# Designing a minibinder for chaperone protein HscB

The target is chaperone protein HscB from Candidatus Enterovibrio escacola.

Target sequence: MISLKGLELCDEQQMMTDHEFLLQQMELRKELEEIAESDEPNLLLFDFEKKTNSIHKELLSELADAFDDACYVAAATLVSKLKFLVKLKQEIERIEDRLLD

Starting binder sequence: SSINSNEEIKKAFEKEVKKLEKKIKDDDDDDDDDDEIIDELLDLLQSIIKALKASKKGDPELRKLLKKALKLLKKFEDS

The two are predicted to dock like this:
Amino acid sequence: MISLKGLELCDEQQMMTDHEFLLQQMELRKELEEIAESDEPNLLLFDFEKKTNSIHKELLSELADAFDDACYVAAATLVSKLKFLVKLKQEIERIEDRLLD
Amino acid sequence: SSINSNEEIKKAFEKEVKKLEKKIKDDDDDDDDDDEIIDELLDLLQSIIKALKASKKGDPELRKLLKKALKLLKKFEDS
Repeated sequence: MISLKGLELCDEQQMMTDHEFLLQQMELRKELEEIAESDEPNLLLFDFEKKTNSIHKELLSELADAFDDACYVAAATLVSKLKFLVKLKQEIERIEDRLLD
Repeated sequence: SSINSNEEIKKAFEKEVKKLEKKIKDDDDDDDDDDEIIDELLDLLQSIIKALKASKKGDPELRKLLKKALKLLKKFEDS
């Protein structure tokens, strides 16, 4: 019986969650497109922004934990995930600008 | 030559952290600047993390800079 614990387990676990994040991002972008073409885009966008802000906050908490544990491969992946959310915020802002015109 | 490239890299990171810290304090601009500042912070974090991975056990100065950059990002998001 071998017990392998430490930094290697931390990094392997990070790789297993990346596919779930990409699927989540695809679903969020599909939802944003549906909101932009809906009957009440401003109302739905408000709730959508609350959801994306919650995801962002959770990723920041995970990043802080990864730094504390010196899990730098996981930390690099979490920063990449945060960059996806910054791009999503830019898309939300573009839609908000269109709605004001 | 007597060039200490690791020390120059750490100074460059420290300079970028201070530059971003000043940009966040001068927050008179609209939301578009906020997204660019966040993106610059994330790029800086990735660069420091890459340097930490190369150093194997984590340089204490680089870890300090990483923590400072993360603090700036959290502060900005709480506003």

Every structure and binding outcome here is a computer prediction, not a measurement.

## Lys57Arg

Does the Lys57Arg variant weaken or strengthen the binder's association with the target?

Result: It is predicted to do neither. Binder position 57 lies in a loop, where neither lysine nor arginine makes lasting contact with the target. The starting sequence remains the working design.

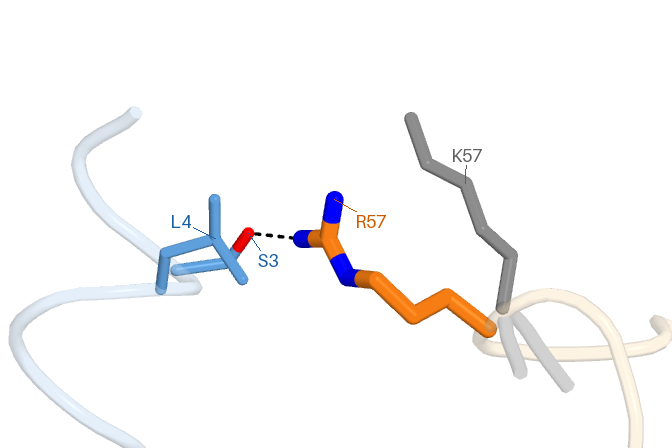
Lys57Arg near target Ser3 and Leu4, with the old side chain in gray, the new one in orange and target residues in blue. The close-ups each come from a single predicted structure, whose polar contacts are dashed; the description keeps to bonds found in a majority of the models.

## Lys53Ile

Does Lys53Ile make this a better or a worse binder?

Result: A far better binder, by prediction. Lys53, in the binder's second helix, rests against target Tyr72. Isoleucine keeps that contact and adds target Val73. A branched hydrocarbon probably suits this aromatic and aliphatic patch better than a flexible, charged side chain does. Ile53 enters the working design.

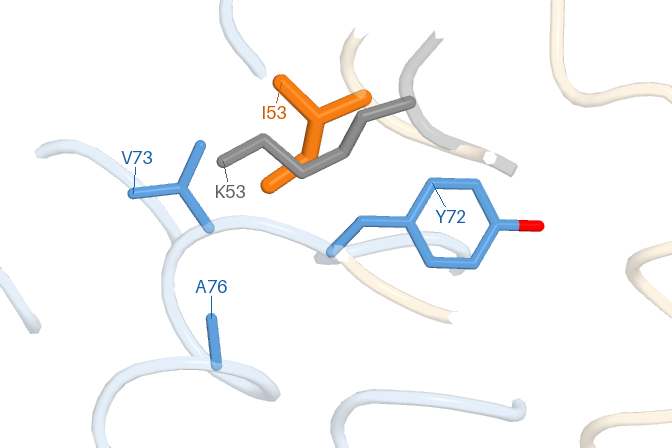
Lys53Ile with target Tyr72, Val73 and Ala76.

## Glu77Ser

Consider Glu77Ser. Does it raise, lower or preserve binding?

Result: It preserves predicted binding. Glu77, in the binder's third helix, hydrogen-bonds to target His56 and leans on target Leu60. The shorter serine only grazes them, which suggests that these contacts contribute little. The working design keeps Glu77.

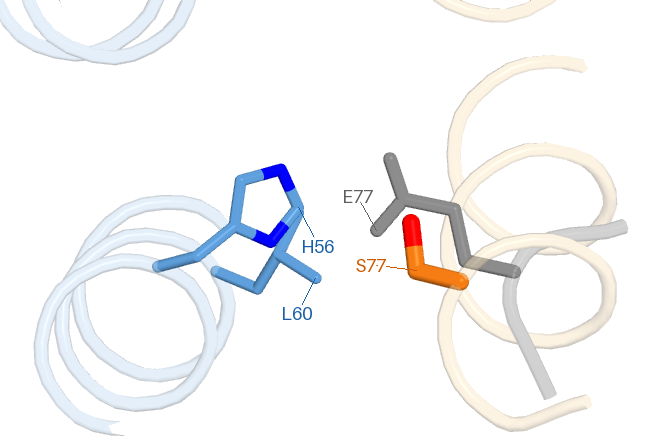
Glu77Ser with target His56 and Leu60.

## Leu45Ile, Ile49Tyr and Glu77Phe

If Leu45Ile, Ile49Tyr and Glu77Phe were adopted, would they be worth keeping?

Result: No, predicted binding declines steeply, and the variant cannot be placed reliably on the target. In the working design, Leu45 brushes target Leu63 and Val79, Ile49 nestles against target Tyr72, Ala75 and Ala76, and Glu77 bonds to target His56. Tyrosine may be too large for the space beside the alanines, but any of the three replacements could be responsible. None is kept.

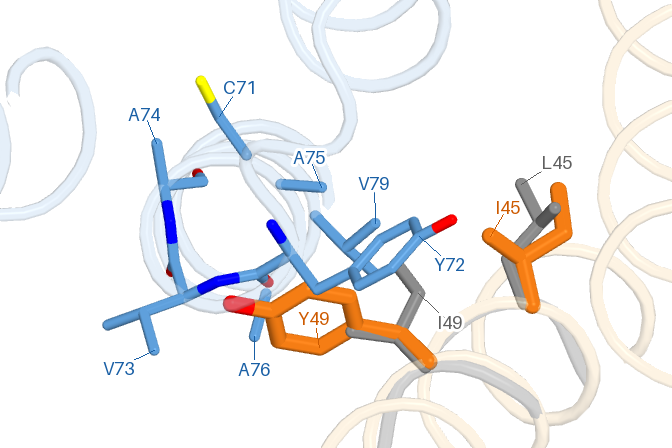
Ile49Tyr and Leu45Ile laid onto the earlier design's pose, near target Tyr72, Ala75, Ala76 and Val79.

## Asp43Trp, Arg63Ile and Leu66Val

Are Asp43Trp, Arg63Ile and Leu66Val likely to reinforce the interaction?

Result: No, they are predicted to undermine it. Trp43 lies against target Lys83 but cannot form aspartate's salt bridge, and binder Asp39 loses its bridge to that lysine too. In the third helix, Ile63 gives up arginine's hydrogen bond to target Tyr72, while Val66 keeps target Phe67 but no longer reaches Tyr72.

Binder Gln46 gains a hydrogen bond to Lys83, and binder Glu77 meets target Lys57, yet these apparently fail to offset the losses. The working design is unchanged.

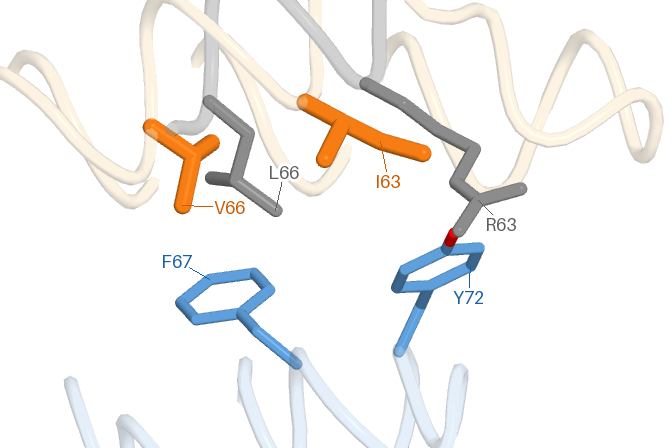
Leu66Val and Arg63Ile with target Phe67 and Tyr72.

## Leu45Lys

Does the Leu45Lys variant weaken or strengthen the association?

Result: It greatly weakens the predicted association, leaving no dependable bound arrangement. Leu45, in the second helix, only lightly touches target Leu63 and Val79, so lost contact alone seems an unlikely explanation. A long, positively charged side chain may be poorly accommodated on this part of the target. Leu45 stays.

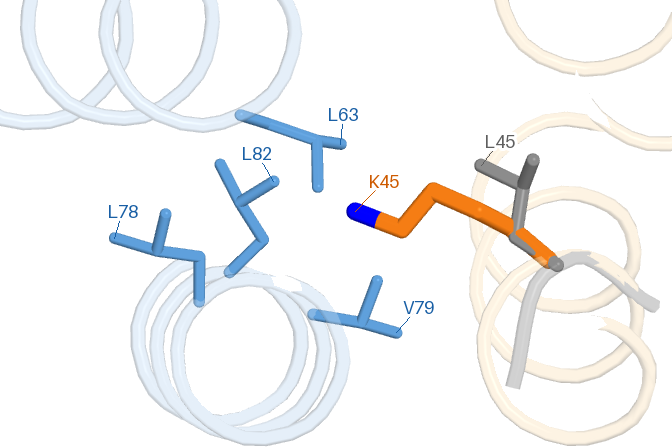
Leu45Lys laid onto the earlier design's pose, near target Leu63, Leu78, Val79 and Leu82.

## Gln46Val, Arg63Gln and Glu77His

Do Gln46Val, Arg63Gln and Glu77His make a better or a worse binder?

Result: A worse binder, as modelled. Val46, in the second helix, retains target Val79 but cannot make glutamine's hydrogen bond to target Ser80. Gln63 still bonds to target Tyr72, and His77 keeps target His56 and Leu60 while adding target Asn53. Binder Asp39 loses its salt bridge to target Lys83. The lost polar contacts may matter, though no single replacement can be blamed. The variant is set aside.

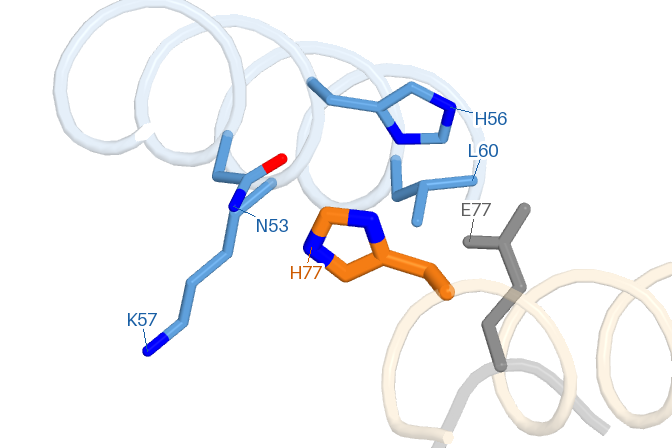
Glu77His with target Asn53, His56, Lys57 and Leu60.

## Asp39Glu, Gly58Pro and Leu66Gly

Consider Asp39Glu, Gly58Pro and Leu66Gly together. Do they raise, lower or preserve binding?

Result: They raise predicted binding. In the second helix, the longer Glu39 forms a salt bridge with target Lys87, where aspartate paired with target Lys83. Loop position 58 stays clear of the target, although proline may stiffen the loop. Gly66 gives up leucine's packing against target Phe67 and Tyr72, keeping only slight contact with Phe67.

Elsewhere, binder Leu45 settles against target Val79, binder Leu52 gains Phe67, and binder Gln46 hydrogen-bonds to Lys83. Removing bulk may let the helices sit better, but the credit belongs to the group. All three replacements join Ile53 in the working design.

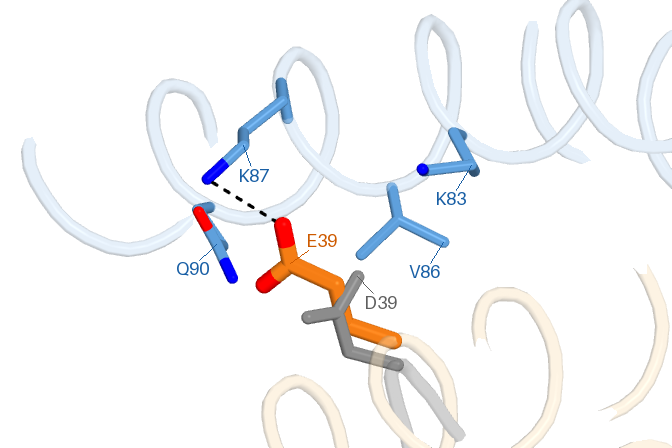
Asp39Glu with target Lys83, Val86, Lys87 and Gln90.

## Asp31Lys, Asp35Phe and Asp59Asn

Would Asp31Lys, Asp35Phe and Asp59Asn be worth keeping for binding?

Result: Not especially; computed binding barely changes. Early in the second helix, Lys31 makes a salt bridge to target Glu93, where aspartate had no lasting contact. Phe35 lies against target Lys89, Gln90 and Glu93, removing aspartate's repulsion with Glu93 but also its salt bridge to Lys89. Loop position 59 remains out of contact, and binder Glu39 picks up target Val86. Gains and losses may cancel, or this end may matter little. The working design stands.

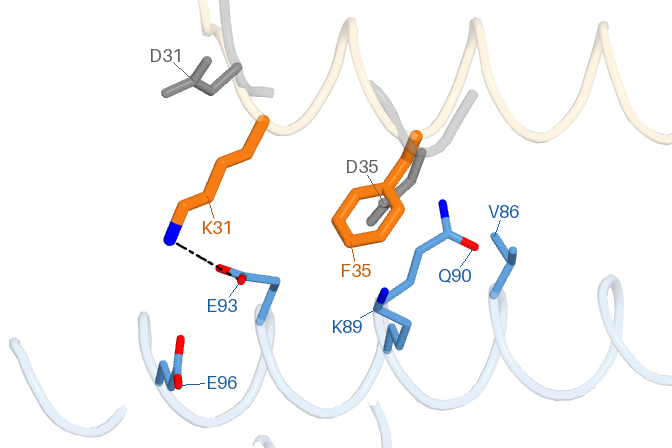
Asp35Phe and Asp31Lys with target Val86, Lys89, Gln90, Glu93 and Glu96.

## Leu45Arg

Is Leu45Arg likely to reinforce the interaction?

Result: No, it is predicted to undermine it severely. Leu45 now rests on target Val79, and with arginine in its place no trustworthy complex emerges. Together with the lysine variant, this suggests that the site rejects long, positively charged side chains. Leu45 is retained.

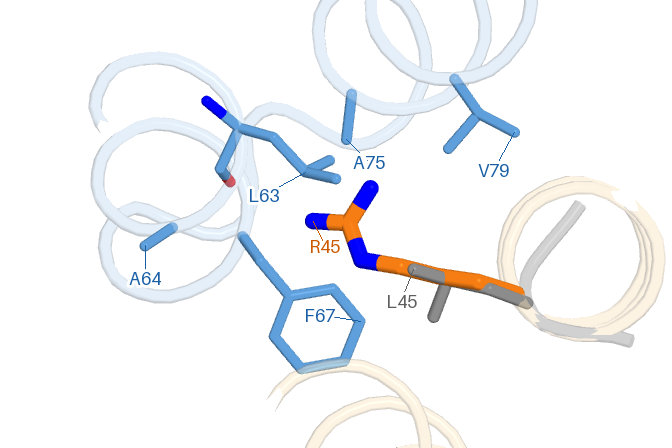
Leu45Arg laid onto the earlier design's pose, near target Leu63, Ala64, Phe67, Ala75 and Val79.

## Leu52Tyr, Arg63Gln and Lys74Trp

Does the variant with Leu52Tyr, Arg63Gln and Lys74Trp weaken or strengthen the association?

Result: It weakens it in the prediction. Tyr52, in the second helix, keeps target Tyr72 but exchanges target Phe67 for target Leu7. Gln63 still bonds to Tyr72 but loses arginine's hydrogen bonds to the backbone of target Phe67 and Asp68. Binder Lys67 also loses its salt bridge to Asp68.

Trp74, in the third helix, spreads from target Leu60 onto Ser61 and Ala64, and binder Leu45 gains Phe67. The added contact apparently does not compensate for the disruption around Phe67 and Asp68. The variant is dropped.

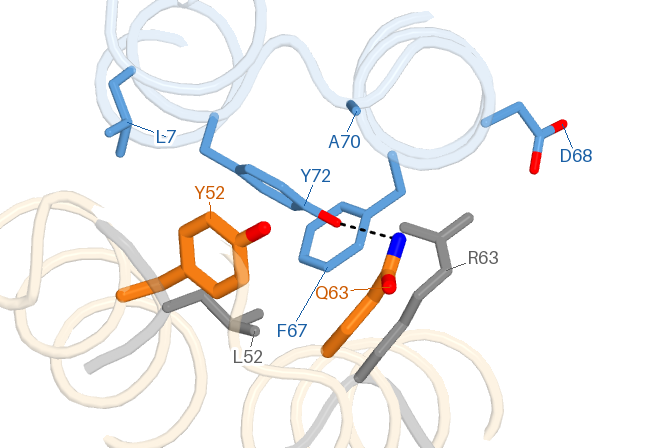
Arg63Gln and Leu52Tyr with target Leu7, Phe67, Asp68, Ala70 and Tyr72.

## Glu39Gln, Ile53Val and Glu77Asp

Do Glu39Gln, Ile53Val and Glu77Asp make a better or a worse binder?

Result: Neither; predicted binding stays comparable. Neutral Gln39 trades the salt bridge with target Lys87 for contact with target Val86. Val53 covers target Tyr72 and Val73, as isoleucine does. Asp77 loses target His56 but touches target Lys57 and Leu60. The Lys87 bridge therefore looks dispensable in this combination, and a smaller branched side chain seems adequate at 53. Nothing is carried forward.

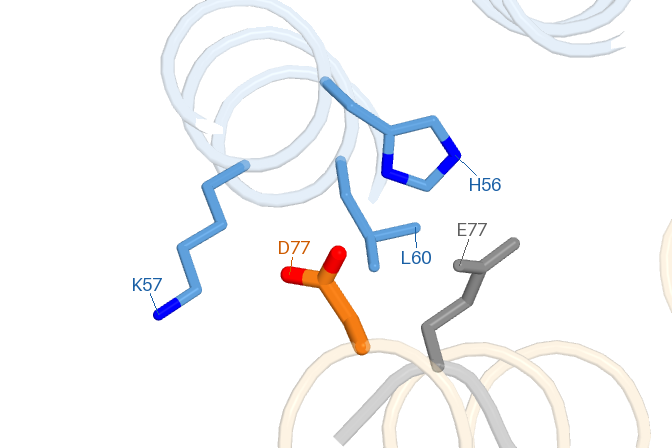
Glu77Asp with target His56, Lys57 and Leu60.

## Lys57Arg in the current working design

Consider Lys57Arg now that its neighbor is Pro58. Does it raise, lower or preserve binding?

Result: It preserves modelled binding. Neither side chain at this loop position engages the target. Binder Glu39 gains contact with target Val86, with no evident benefit. The working design keeps Lys57.

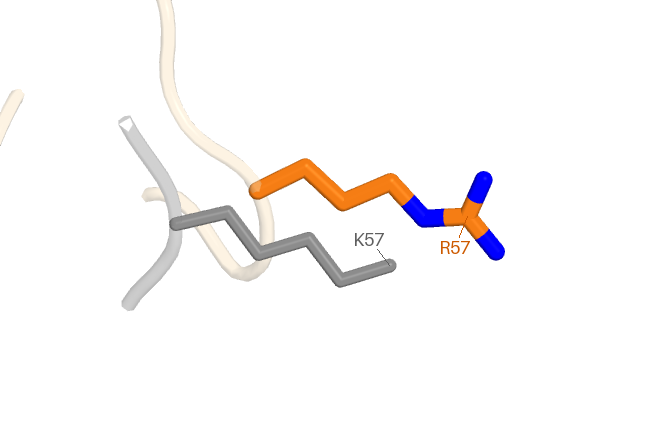
Lys57Arg, with no target residue close enough to be drawn.

## Asp35Phe, Gln46Ala and Arg63Ser

If Asp35Phe, Gln46Ala and Arg63Ser were adopted, would they be worth keeping?

Result: Not especially; expected binding is about the same. Phe35 again lies along target Lys89, Gln90 and Glu93, without aspartate's salt bridge. Ala46 loses the hydrogen bonds to target Ser80 and Lys83, and Ser63 loses those to target Phe67, Asp68 and Tyr72. Binder Leu45 shifts from target Val79 to Phe67.

The contacts do not explain why so much bonding can go at so little cost. They do caution against blaming earlier declines on the loss of Gln46 or Arg63 alone. The working design is unchanged.

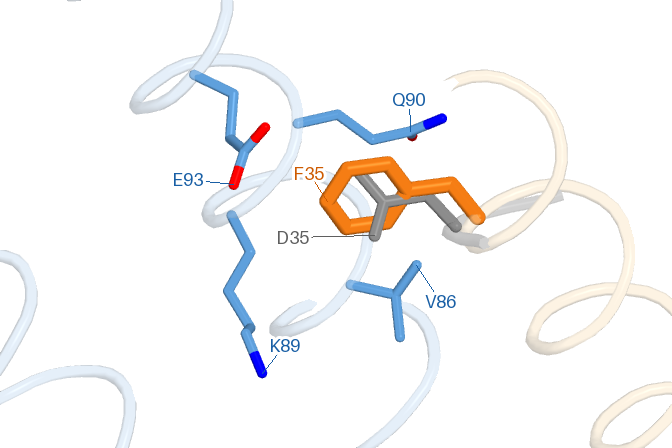
Asp35Phe with target Val86, Lys89, Gln90 and Glu93.

## Leu45Glu

Is Leu45Glu likely to reinforce the interaction?

Result: No, the predicted interaction is left much as it is. Glu45 only skims target Phe67 and Val79, where leucine rests on Val79. Binder Leu70 loses target Ala64, and binder Glu77 moves from target His56 to Lys57.

Since glutamate is tolerated, charge as such cannot explain the lysine and arginine results. Their positive sign or greater length is the likelier problem, perhaps because target Lys83 lies on the same face as Val79. Leu45 stays.

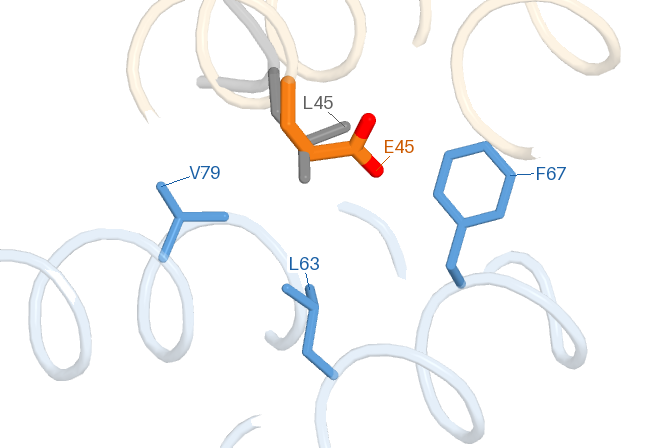
Leu45Glu with target Leu63, Phe67 and Val79.

## Gln46Phe

Does the Gln46Phe variant weaken or strengthen the association?

Result: It does neither, according to the prediction. Phenylalanine forfeits glutamine's hydrogen bonds to target Ser80 and Lys83, keeps target Val79 and adds target Ala76. Nonpolar contact seems able to stand in for polar bonding here. Gln46 remains in the working design.

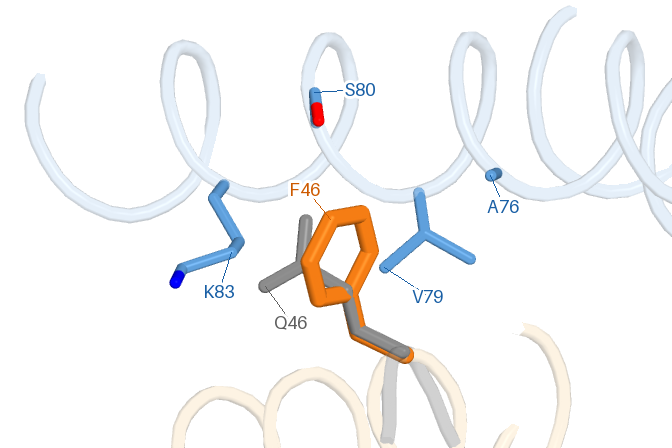
Gln46Phe with target Ala76, Val79, Ser80 and Lys83.

## Glu77Asn

Does Glu77Asn make this a better or a worse binder?

Result: Neither; it is predicted to be comparable. Asparagine keeps the hydrogen bond to target His56 and the contact with target Leu60. As with serine, a negative charge appears unnecessary here. Glu77 stays.

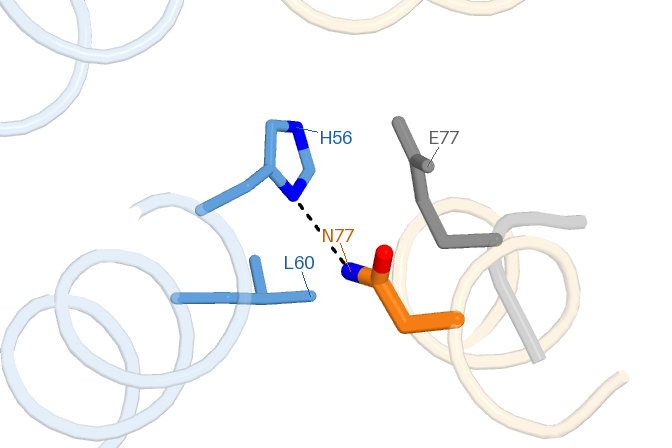
Glu77Asn with target His56 and Leu60.

## Leu45Phe, Ile53Arg and Glu77Arg

Consider Leu45Phe, Ile53Arg and Glu77Arg. Do they raise, lower or preserve binding?

Result: They lower computed binding. Phe45 reaches target Leu63 and Phe67 as well as Val79. Arg53 still touches target Tyr72 and Val73, while Arg77 keeps target Leu60 but loses His56. Binder Gln46 loses its bond to target Ser80, and binder Lys74 leaves Leu60. Returning a positive charge to position 53 is a plausible cause, given how lysine compares with isoleucine there, but this variant does not isolate it. None of the replacements is adopted.

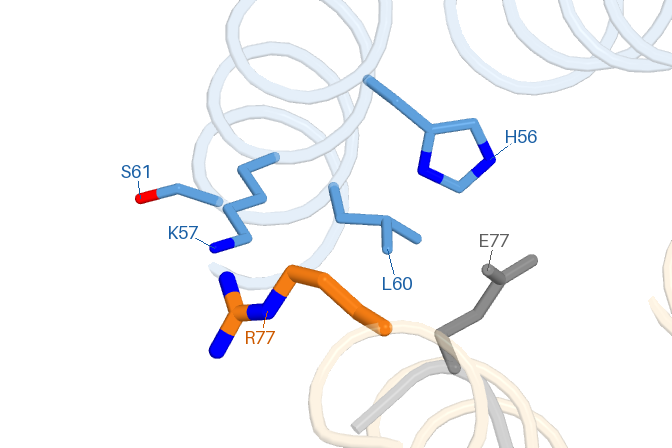
Glu77Arg with target His56, Lys57, Leu60 and Ser61.

## Leu42Ile, Asp43Pro and Lys67Glu

Would Leu42Ile, Asp43Pro and Lys67Glu be worth keeping for binding?

Result: No, predicted binding declines. Ile42 keeps target Leu82 and Lys83 but loses Val79. Pro43 removes the salt bridge to Lys83 and may distort the second helix. In the third helix, Glu67 still touches target Phe67 but cannot pair with the like-charged target Asp68 as lysine does. Binder Glu39 also loses its bridge to target Lys87. Any of these changes could contribute, and the working design stands.

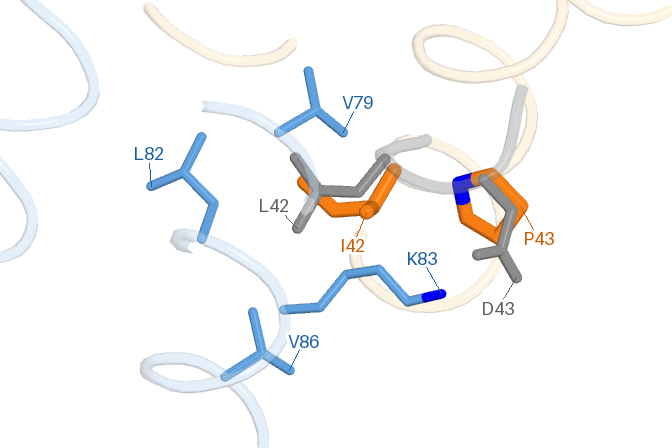
Leu42Ile and Asp43Pro with target Val79, Leu82, Lys83 and Val86.

## The final design

The best design carries Asp39Glu, Lys53Ile, Gly58Pro and Leu66Gly. It is predicted to bind far better than the starting sequence, with a confidently modelled interface.

Final binder sequence: SSINSNEEIKKAFEKEVKKLEKKIKDDDDDDDDDDEIIEELLDLLQSIIKALIASKKPDPELRKLGKKALKLLKKFEDS

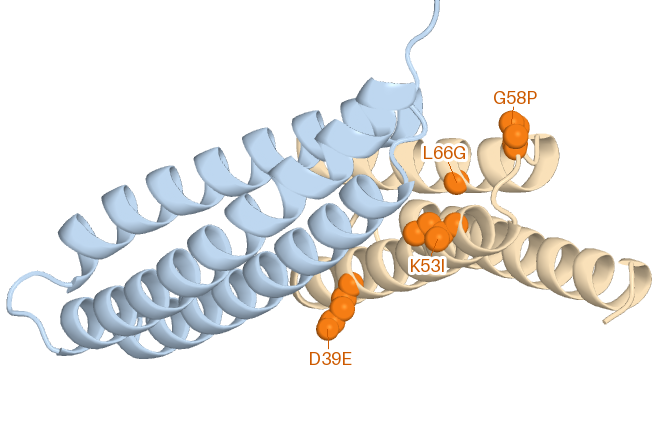
The final complex, with the target in pale blue, the binder in pale orange and side chains that differ from the start as orange spheres.

## What this target wants from a binder

The predictions favor nonpolar side chains along the target's hydrophobic helical face. The clearest case is binder position 53, where isoleucine, or apparently valine, covers target Tyr72 and Val73. Binder Leu42, Leu45, Ile49 and Leu52 cover the surface from target Leu82 and Val79 to Phe67 and Tyr72, while binder Leu70 and Leu73 extend the coverage to target Leu60. Apart from Leu45, these supporting residues are never replaced alone, so their importance is largely inferred from contacts. Glycine at 66 belongs to an improved combination, so more bulk is not always needed.

Around this core, the predictions favor keeping an acid at binder position 43 for target Lys83 and a base at 67 for target Asp68. Variants that lose either bridge fare worse, though always alongside other changes. Binder positions 35, 39, 46, 57 and 77 appear more permissive, and Arg63 can be given up in at least one combination.

The predictions argue most strongly against lysine or arginine at binder position 45, and they favor avoiding positive charge at 53. With less certainty, they also discourage tyrosine at 49 or 52 and proline at 43.